A phenylalanine stands out from a strand of the bacterial chaperone NapD, amid a site built of strands, loops and several acidic side chains. The binder facing it is an antibody Fv, with residues numbered sequentially along each chain shown. Every structure and binding outcome here is computed, and none is measured.

NapD sequence: MNISSIVVKTRPEHLDAVKASLAGVDLCDLHFSDELGRIVVTVEGTDDADETAKLKIIQALPHVIGADFSYTYSGDEQE

Starting Fv: VH: QVQLVQSGAEVKKPGASVKVSCKASGYTFTKHNMHWVRQAPGQRLEWMGDINPELGMTGYNQKFKGRVTITRDTSASTAYMELSSLRSEDTAVYYCARLKRFGLASWGQGTLVTVSS VL: DIVMTQSPLSLPVTPGEPASISCRSRQSVTSKGGMNFLAWYLQKPGQSPQLLIYKGSNRASGVPDRFSGSGSGTDFTLKISRVEAEDVGVYYCFQTRKKPYTFGGGTKLEIK

Folding the sequences together gives this model.
């Protein structure tokens, strides 16, 4: 099982609505948001394709301006 | 080799501000959040906040909200933590630490900040 | 805030004997997919903390295999199979499930 972080962008007035929608996304956990409408979530998936499918679901949610992987949790300790 | 090198010890009076730097090397600075953790004498470690260096996005412990500002300079691979309105209970060693794979895998050497009249 | 409680607070151990340290959280630090957002650190006297265990049970690079972590949900354990003199210091658990991230109160391991 892999885990990646995603930064989701929305307008500040839609922040709560987008957070509610994100709570319904499978294996997606909300971690943090700011007043600028940026939301940090993690998604867990079986492989890169599964995580990418979850990213696309998030990108399609109402009021989501954008969503992209942030690699802050995905760094590898291996050489 | 990952290294986090912090600025030197500081002595401050109550009401002042302090800004501690943390220069990173040995990894891609923008790929890992930098965290700030402090430890008062004889006390547990206490998380202060973090920054996503690529985006500048920060998260703060509400205990410090309004007094702590975390920033970075990506061209210098350096993170900063500024604590304002210092009080004697802010006397502590301040650490920067790099998050990797759900752990603070690399730590700076620590910066002692002493707040006294 | 997720309160993290460690026990014991002080742990005197005879060299060569095992040690066990408990960490309990007020809320689950395990994700929907079963990932444990729980790490263990050792702070040796006068030093910065060092990562021992991440994801509840994975040893960090360079950490001897006498250290092992286990648990899930709200209950986690760090075990040292045979304590050595270099293991003295304060052990902290740390959760990154939910901000603000929080440490346990620490367990001071001492040689008898």
């Amino acid at each position: 099982m892999n885990i990646s972080s995603i930064v989701v962008k929305t307008r500040p007035e839609h922040l709560d609505a987008v957070k509610a929608s994100l709570a319904g996304v499978d294996l997606c956990d909300l971690h943090f948001s700011d007043e600028l409408g940026r939301i940090v979530v993690t998604v867990e998936g079986t492989d890169d394709a599964d995580e990418t499918a979850k990213l696309k679901i998030i990108q399609a949610l109402p009021h989501v301006i954008g969503a992209d992987f942030s690699y802050t949790y995905s760094g590898d300790e291996q050489e | 080799q990952v290294q986090l090198v912090q600025s030197g010890a500081e002595v401050k009076k109550p009401g002042a501000s302090v800004k501690v730097s943390c220069k990173a090397s040995g990894y891609t600075f923008t790929k890992h959040n930098m965290h700030w953790v402090r430890q008062a004498p004889g006390q547990r470690l206490e998380w202060m906040g973090d920054i996503n260096p690529e985006l500048g996005m920060t998260g703060y412990n509400q205990k410090f909200k309004g007094r702590v500002t975390i920033t970075r300079d990506t061209s210098a691979s350096t993170a900063y933590m500024e604590l304002s309105s210092l009080r004697s209970e802010d006397t502590a060693v301040y650490y920067c630490a790099r998050l990797k794979r759900f752990g603070l895998a690399s730590w700076g050497q620590g910066t002692l900040v002493t707040v006294s009249s | 805030d997720i309160v993290m409680t460690q026990s014991p607070l002080s742990l005197p151990v005879t060299p060569g004997e095992p040690a066990s340290i408990s960490c309990r959280s007020r809320q689950s630090v395990t994700s929907k997919g079963g990932m444990n957002f729980l790490a263990w650190y050792l702070q040796k006297p006068g030093q910065s903390p060092q990562l021992l265990i991440y994801k509840g049970s994975n040893r960090a690079s360079g950490v001897p295999d006498r250290f092992s972590g286990s648990g899930s949900g709200t209950d986690f354990t760090l075990k040292i199979s045979r304590v050595e003199a270099e293991d003295v210091g304060v052990y902290y658990c740390f959760q990154t499930r939910k901000k603000p991230y929080t440490f346990g109160g620490g367990t001071k391991l001492e040689i008898k």

At the outset, that phenylalanine, NapD Phe32, lies against heavy-chain Met57 and light-chain Lys99. Each variant is made from, and compared with, the best design so far, called the template.

## Variant 1

What happens with tyrosine in place of heavy-chain His32, in CDR-H1?

Prediction: Computed binding goes up. Histidine has no stable contact, while the larger tyrosine brushes NapD Thr72, Asp76, Gln78 and Glu79. The Fv shifts, bringing heavy-chain Asp50 and Asn52 against NapD Phe32 and loosening heavy-chain Asn33 from NapD Thr72. The benefit may come from this repositioning. The variant becomes the template.

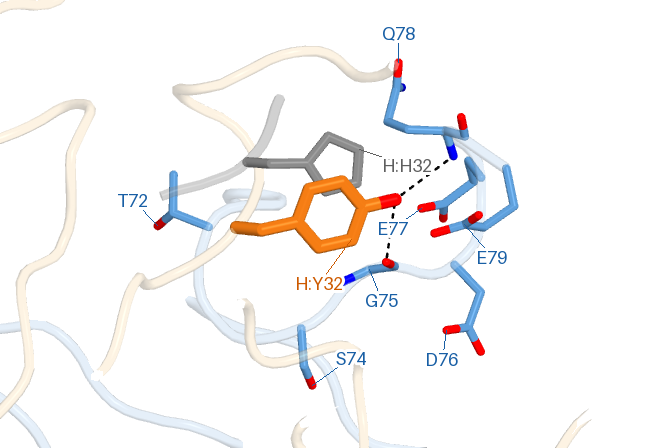
Tyrosine (orange) in place of heavy-chain His32 (gray), with NapD Thr72 and Ser74 through Glu79 (blue). Throughout, dashed lines are the polar contacts of just the one model drawn; the text goes by what most predictions agree on, which may be fewer bonds.

## Variant 2

What follows from aspartate in place of heavy-chain Asn33 (CDR-H1) and proline in place of heavy-chain Lys100 (CDR-H3)?

Prediction: The pair is predicted to strengthen binding. Asparagine only grazes the target, whereas aspartate hydrogen-bonds to NapD His31 and rests against Phe32. Proline gives up the lysine's contact with NapD Asp76, which now forms a salt bridge with light-chain Lys55. Heavy-chain Arg101 gains a hydrogen bond to NapD Thr42. A carboxylate plausibly suits the histidine, but neither substitution can be credited alone. Both enter the template.

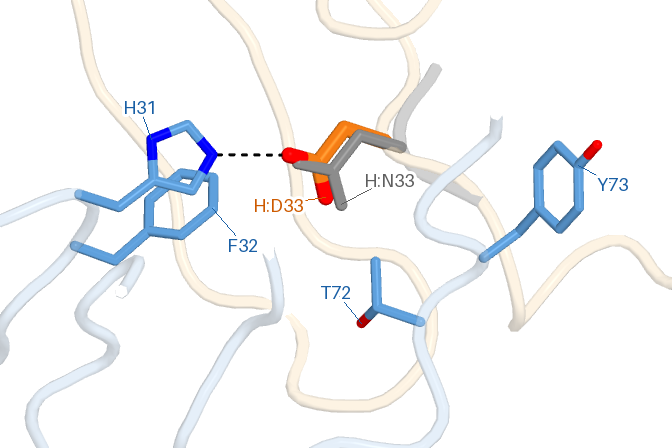
Aspartate in place of heavy-chain Asn33, with NapD His31, Phe32, Thr72 and Tyr73.

## Variant 3

How does lysine in place of heavy-chain Glu54, in CDR-H2, fare?

Prediction: Computed binding goes down sharply. Glutamate lightly touches NapD Ser70 and Tyr71, but lysine finds no lasting partner, and the bridge from light-chain Lys55 to NapD Asp76 disappears. A positive charge may fit poorly here, despite the target's overall acidity. The template keeps glutamate.

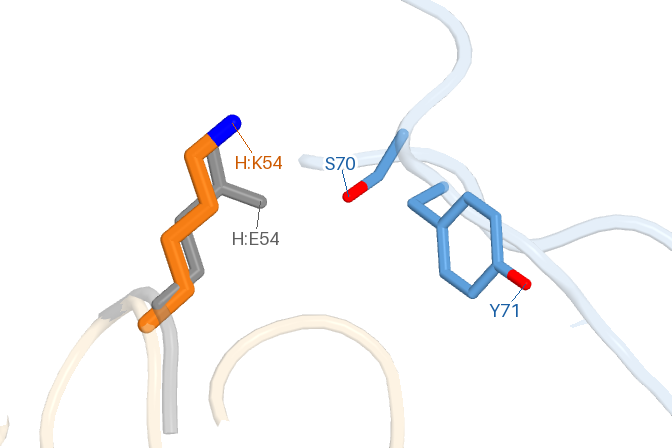
Lysine in place of heavy-chain Glu54, with NapD Ser70 and Tyr71.

## Variant 4

What does histidine in place of heavy-chain Asn52, in CDR-H2, do?

Prediction: Computed binding holds level. The ring keeps asparagine's contact with NapD Phe32 and also reaches Val40 and Thr72. The wider contact brings no evident benefit, so asparagine stays.

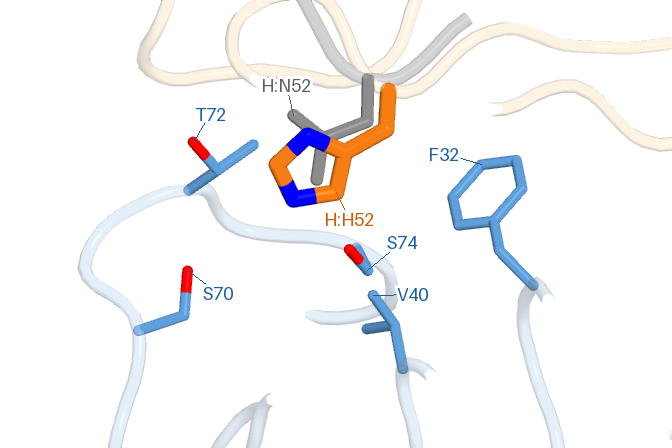
Histidine in place of heavy-chain Asn52, with NapD Phe32, Val40 and Thr72.

## Variant 5

What about phenylalanine in place of heavy-chain Asp33 (CDR-H1) and leucine in place of heavy-chain Thr58 (CDR-H2)?

Prediction: This variant underperforms badly in silico. In the template, aspartate bonds to NapD His31 and lies against Phe32, which threonine just grazes. The variant cannot be placed reliably, so its contacts are unknown. Exchanging a hydrogen-bond acceptor for a bulky ring may be costly, though leucine could contribute. Neither is kept.

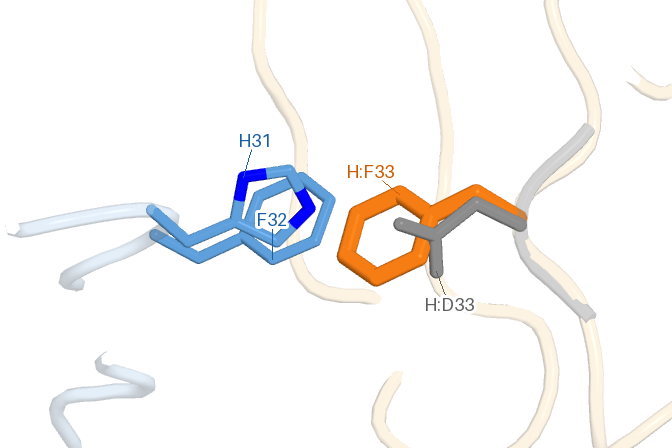
Phenylalanine in place of heavy-chain Asp33, overlaid on the template's pose, with NapD His31 and Phe32.

## Variant 6

How do valine in place of heavy-chain Ile51 (CDR-H2) and glutamine in place of light-chain Arg97 (CDR-L3) perform together?

Prediction: The variant is expected to be a weaker binder. Valine, like isoleucine, only skims NapD Phe32. Neutral glutamine loses arginine's salt bridge to NapD Asp29, and heavy-chain Asp33 loses its bond to NapD His31. The missing charge pair is a plausible cause, though not an isolated one. Both substitutions are dropped.

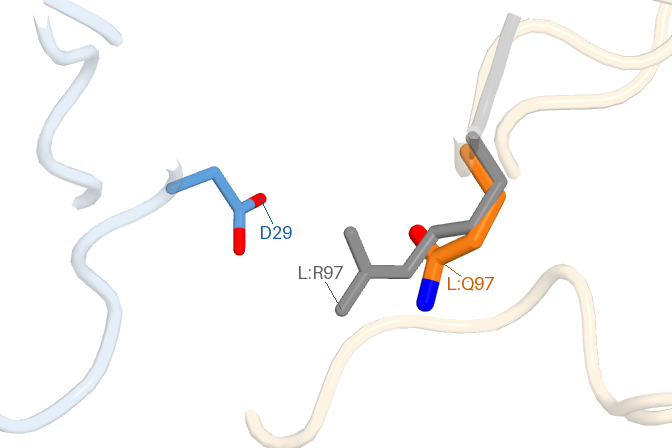
Glutamine in place of light-chain Arg97, with NapD Asp29.

## Variant 7

What comes of arginine in place of light-chain Tyr54, in the framework?

Prediction: The variant matches the template in silico. Tyrosine has no consistent contact, while arginine hydrogen-bonds to the backbone of NapD Glu77. Heavy-chain Glu54 gains a bond to NapD Ser70, but heavy-chain Lys31 leaves NapD Tyr71. These changes may offset one another. Tyrosine remains.

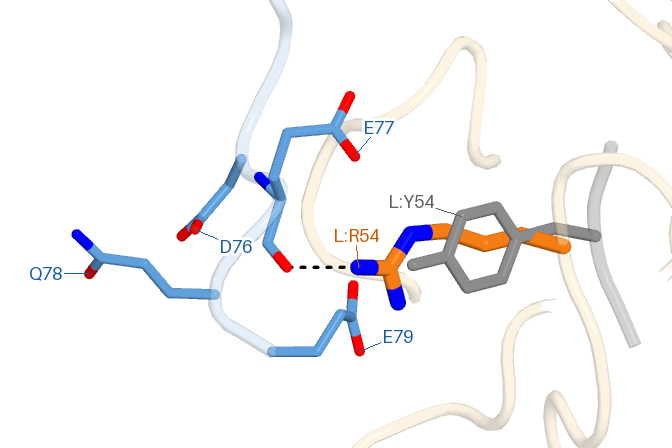
Arginine in place of light-chain Tyr54, with NapD Asp76 through Glu79.

## Variant 8

How does isoleucine in place of light-chain Met35, in CDR-L1, compare?

Prediction: Binding is predicted to stay about the same. Both residues lie against NapD Met1 and Glu44, and isoleucine adds Ile3. Heavy-chain Thr30 and Asn52 also pick up contacts with NapD Thr72. Either hydrophobic side chain seems adequate, and methionine stays.

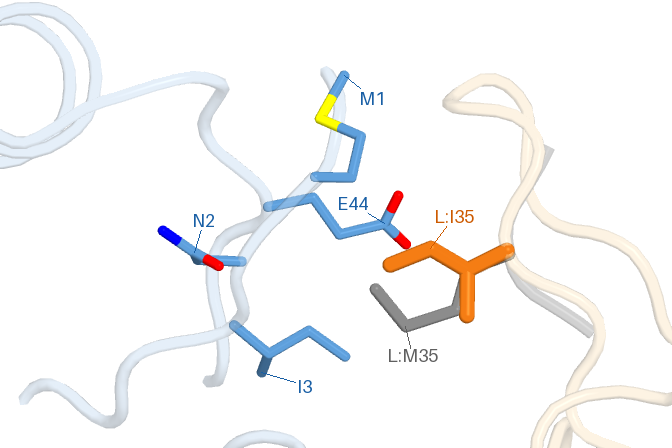
Isoleucine in place of light-chain Met35, with NapD Met1, Asn2, Ile3 and Glu44.

## Variant 9

What happens with leucine in place of heavy-chain Phe102 (CDR-H3) and aspartate in place of light-chain Tyr101 (CDR-L3)?

Prediction: Computed binding hardly moves. Leucine preserves the packing against NapD Ile3, suggesting that a ring is unnecessary, while aspartate loses tyrosine's faint contact with NapD His31. Heavy-chain Arg101 gains a salt bridge to NapD Asp29, and light-chain Tyr54 meets NapD Asp76. Neither substitution is carried forward.

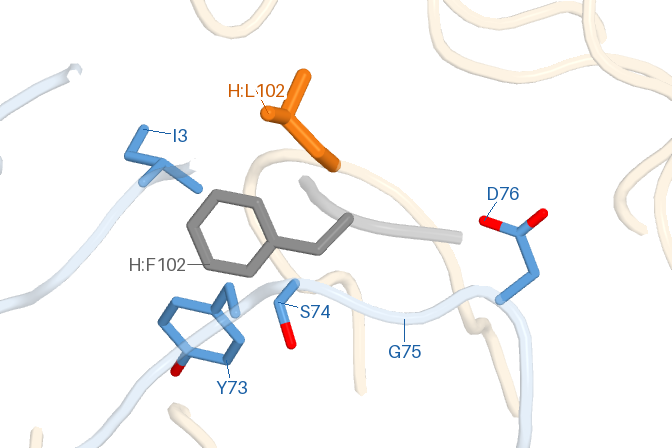
Leucine in place of heavy-chain Phe102, with NapD Ile3 and Tyr73 through Asp76.

## Variant 10

What does methionine in place of heavy-chain Ile51, in CDR-H2, do?

Prediction: This variant outperforms the template in silico and replaces it. Both side chains only brush NapD Phe32, so the contacts do not explain the gain. The flexible, unbranched methionine might help the loop settle.

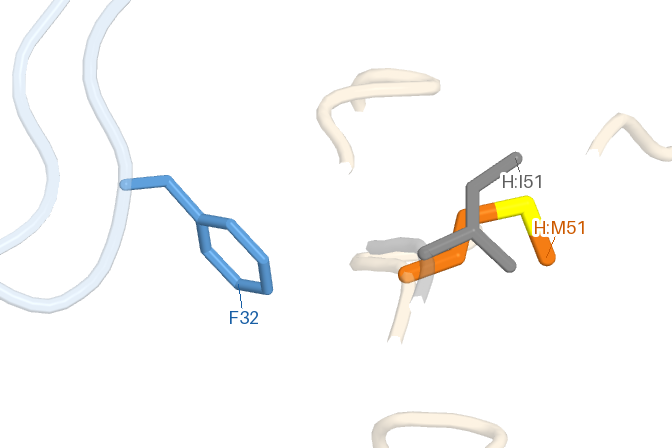
Methionine in place of heavy-chain Ile51, with NapD Phe32.

## Variant 11

How does isoleucine in place of heavy-chain Leu55, in CDR-H2, fare?

Prediction: The substitution is predicted to weaken binding greatly. Leucine sits against NapD Val7, whereas isoleucine merely skims Arg38 and Val40. The Fv shifts, and light-chain Met35 parts from NapD Met1. Since the two side chains are isomers, shape probably matters here, with branching beside the backbone spoiling the fit. Leucine stays.

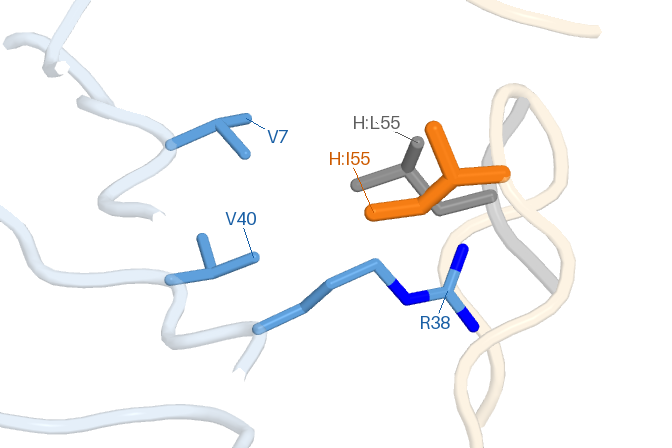
Isoleucine in place of heavy-chain Leu55, with NapD Val7, Arg38 and Val40.

## Variant 12

What follows from glutamate in place of heavy-chain Asp33, in CDR-H1?

Prediction: The variant is expected to bind about equally well. Aspartate by now hydrogen-bonds to NapD His31 and Tyr73. The longer glutamate keeps both bonds and adds one to NapD Tyr71, as does heavy-chain Asn52, while heavy-chain Phe102 leaves NapD Gly75. The shared carboxylate seems to matter more than reach. Aspartate is retained.

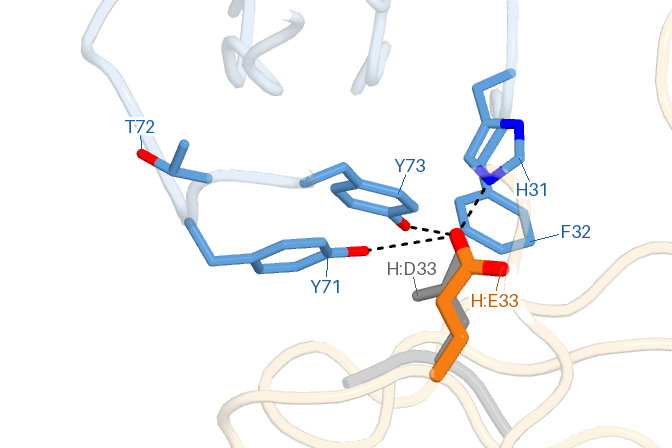
Glutamate in place of heavy-chain Asp33, with NapD His31, Phe32, Tyr71 and Tyr73.

## Variant 13

What about arginine in place of light-chain Lys99, in CDR-L3?

Prediction: Computed binding goes down. Arginine keeps lysine's hydrogen bond to the backbone of NapD His31 and adds packing against His31 and Phe32, while heavy-chain Phe102 loses NapD Gly75. That loss also occurs without penalty in variant 12, so the contacts offer no clear explanation. Lysine remains.

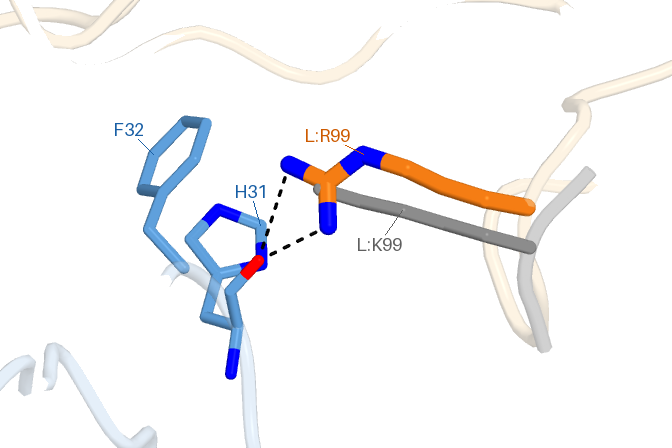
Arginine in place of light-chain Lys99, with NapD His31 and Phe32.

## Variant 14

What comes of aspartate in place of heavy-chain Tyr32 (CDR-H1) and glutamate in place of heavy-chain Phe102 (CDR-H3)?

Prediction: A much weaker binder is expected. In the template, tyrosine lies along NapD Glu77 and hydrogen-bonds to it, while phenylalanine meets NapD Ile3 and Gly75. Neither replacement holds a contact, and the Fv shifts, bringing light-chain Met35 against NapD Asn2. The acidic stretch around NapD Glu77 may repel the new carboxylates, whose effects cannot be separated. Both are discarded.

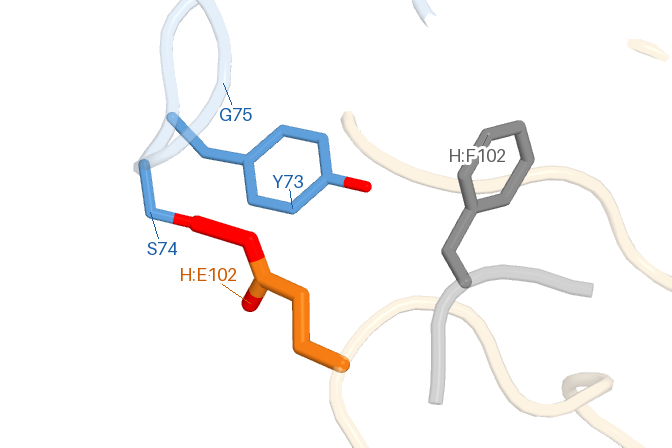
Glutamate in place of heavy-chain Phe102, with the template overlaid on the new pose beside NapD Tyr73, Ser74 and Gly75.

## Variant 15

How does proline in place of heavy-chain Phe102, in CDR-H3, compare?

Prediction: It performs on a par with the template in silico. Packing against NapD Ile3 and Gly75 gives way to packing against Asp76. This position appears to accept quite different nonpolar shapes. Phenylalanine stays.

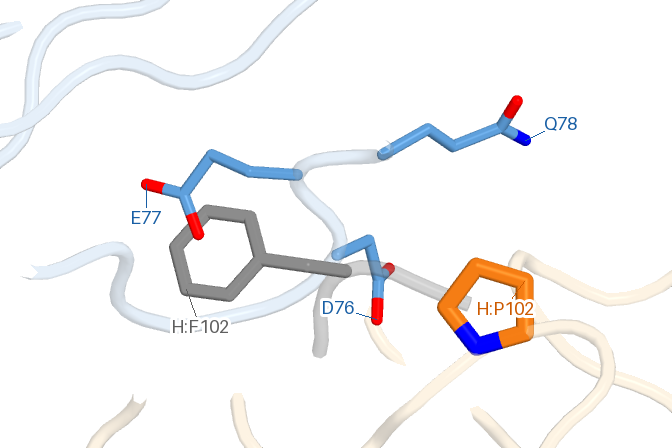
Proline in place of heavy-chain Phe102, with the template overlaid on the new pose beside NapD Asp76, Glu77 and Gln78.

## Variant 16

What happens with tyrosine in place of light-chain Arg97, in CDR-L3?

Prediction: Tyrosine is predicted to weaken binding. The salt bridge to NapD Asp29 is reduced to a glancing contact. Together with the glutamine in variant 6, this suggests that the position needs its positive charge. The template keeps arginine.

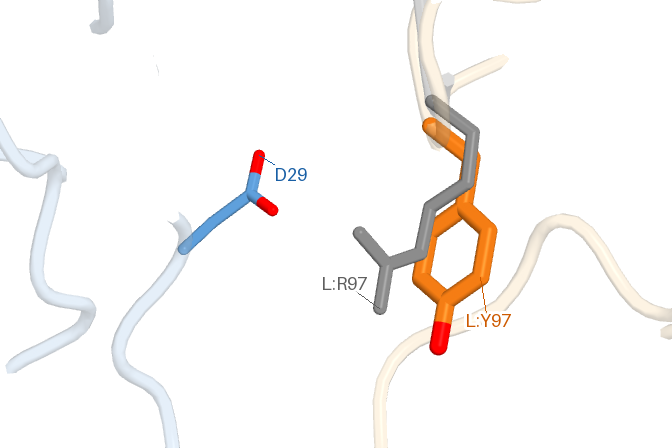
Tyrosine in place of light-chain Arg97, with NapD Asp29.

## Variant 17

What does isoleucine in place of heavy-chain Leu104, in CDR-H3, do?

Prediction: Computed binding is essentially unchanged. Leucine rests against NapD Glu77 and isoleucine has no regular contact, so that packing probably contributes little. Leucine is retained.

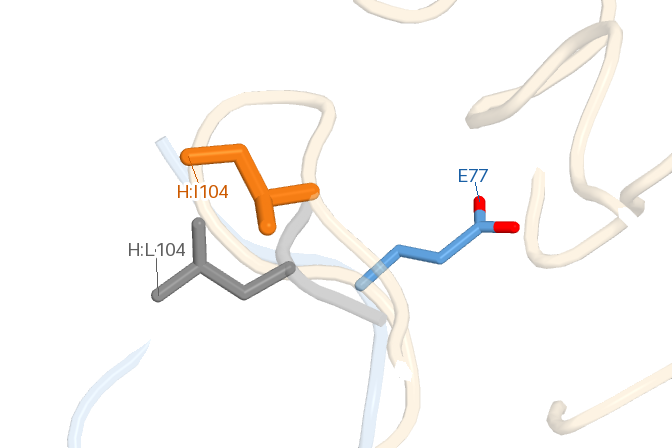
Isoleucine in place of heavy-chain Leu104, with NapD Glu77.

## The resulting design

Variant 10 is the best overall and is expected to be a far stronger binder than the starting Fv. It carries four heavy-chain substitutions: tyrosine in place of His32, aspartate in place of Asn33, methionine in place of Ile51 and proline in place of Lys100. Its interface is modelled with confidence.

Final Fv: VH: QVQLVQSGAEVKKPGASVKVSCKASGYTFTKYDMHWVRQAPGQRLEWMGDMNPELGMTGYNQKFKGRVTITRDTSASTAYMELSSLRSEDTAVYYCARLPRFGLASWGQGTLVTVSS VL: DIVMTQSPLSLPVTPGEPASISCRSRQSVTSKGGMNFLAWYLQKPGQSPQLLIYKGSNRASGVPDRFSGSGSGTDFTLKISRVEAEDVGVYYCFQTRKKPYTFGGGTKLEIK

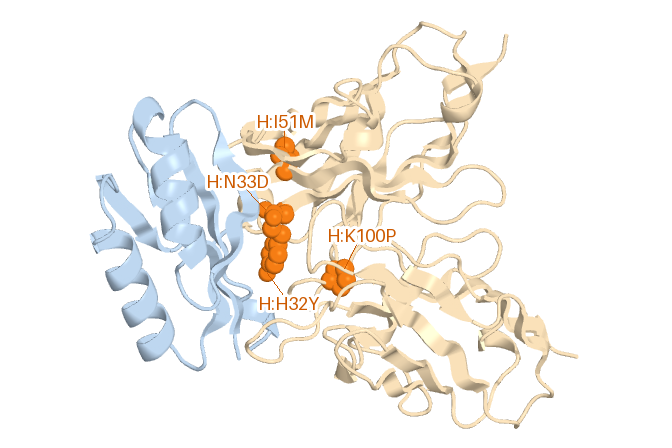
The final complex, with NapD in pale blue, the Fv in pale orange and the substituted side chains as orange spheres.

## What NapD wants from a binder

The predictions favor an interface centred on NapD His31 and Phe32. A carboxylate at heavy-chain position 33, either aspartate or glutamate, bonds to NapD His31 and Tyr73, while heavy-chain Asp50, Asn52 and Met57 gather around the phenylalanine. Nearby, the models prefer light-chain Arg97 opposite NapD Asp29, light-chain Lys99 at the backbone of NapD His31, and heavy-chain Leu55 against NapD Val7. They also favor heavy-chain Tyr32 beside NapD Glu77 and, for unclear reasons, heavy-chain Met51. Heavy-chain Pro100 is never assessed alone.

Light-chain position 35 and heavy-chain position 102 tolerate the nonpolar alternatives tried. The predictions argue against lysine at heavy-chain position 54, isoleucine at heavy-chain position 55, arginine at light-chain position 99 and loss of charge at light-chain position 97. Paired substitutions also caution, less directly, against a bulky ring at heavy-chain position 33 and acids at heavy-chain positions 32 and 102. Extra contacts alone often leave computed binding unchanged, and matching local charge and shape appears to count for more.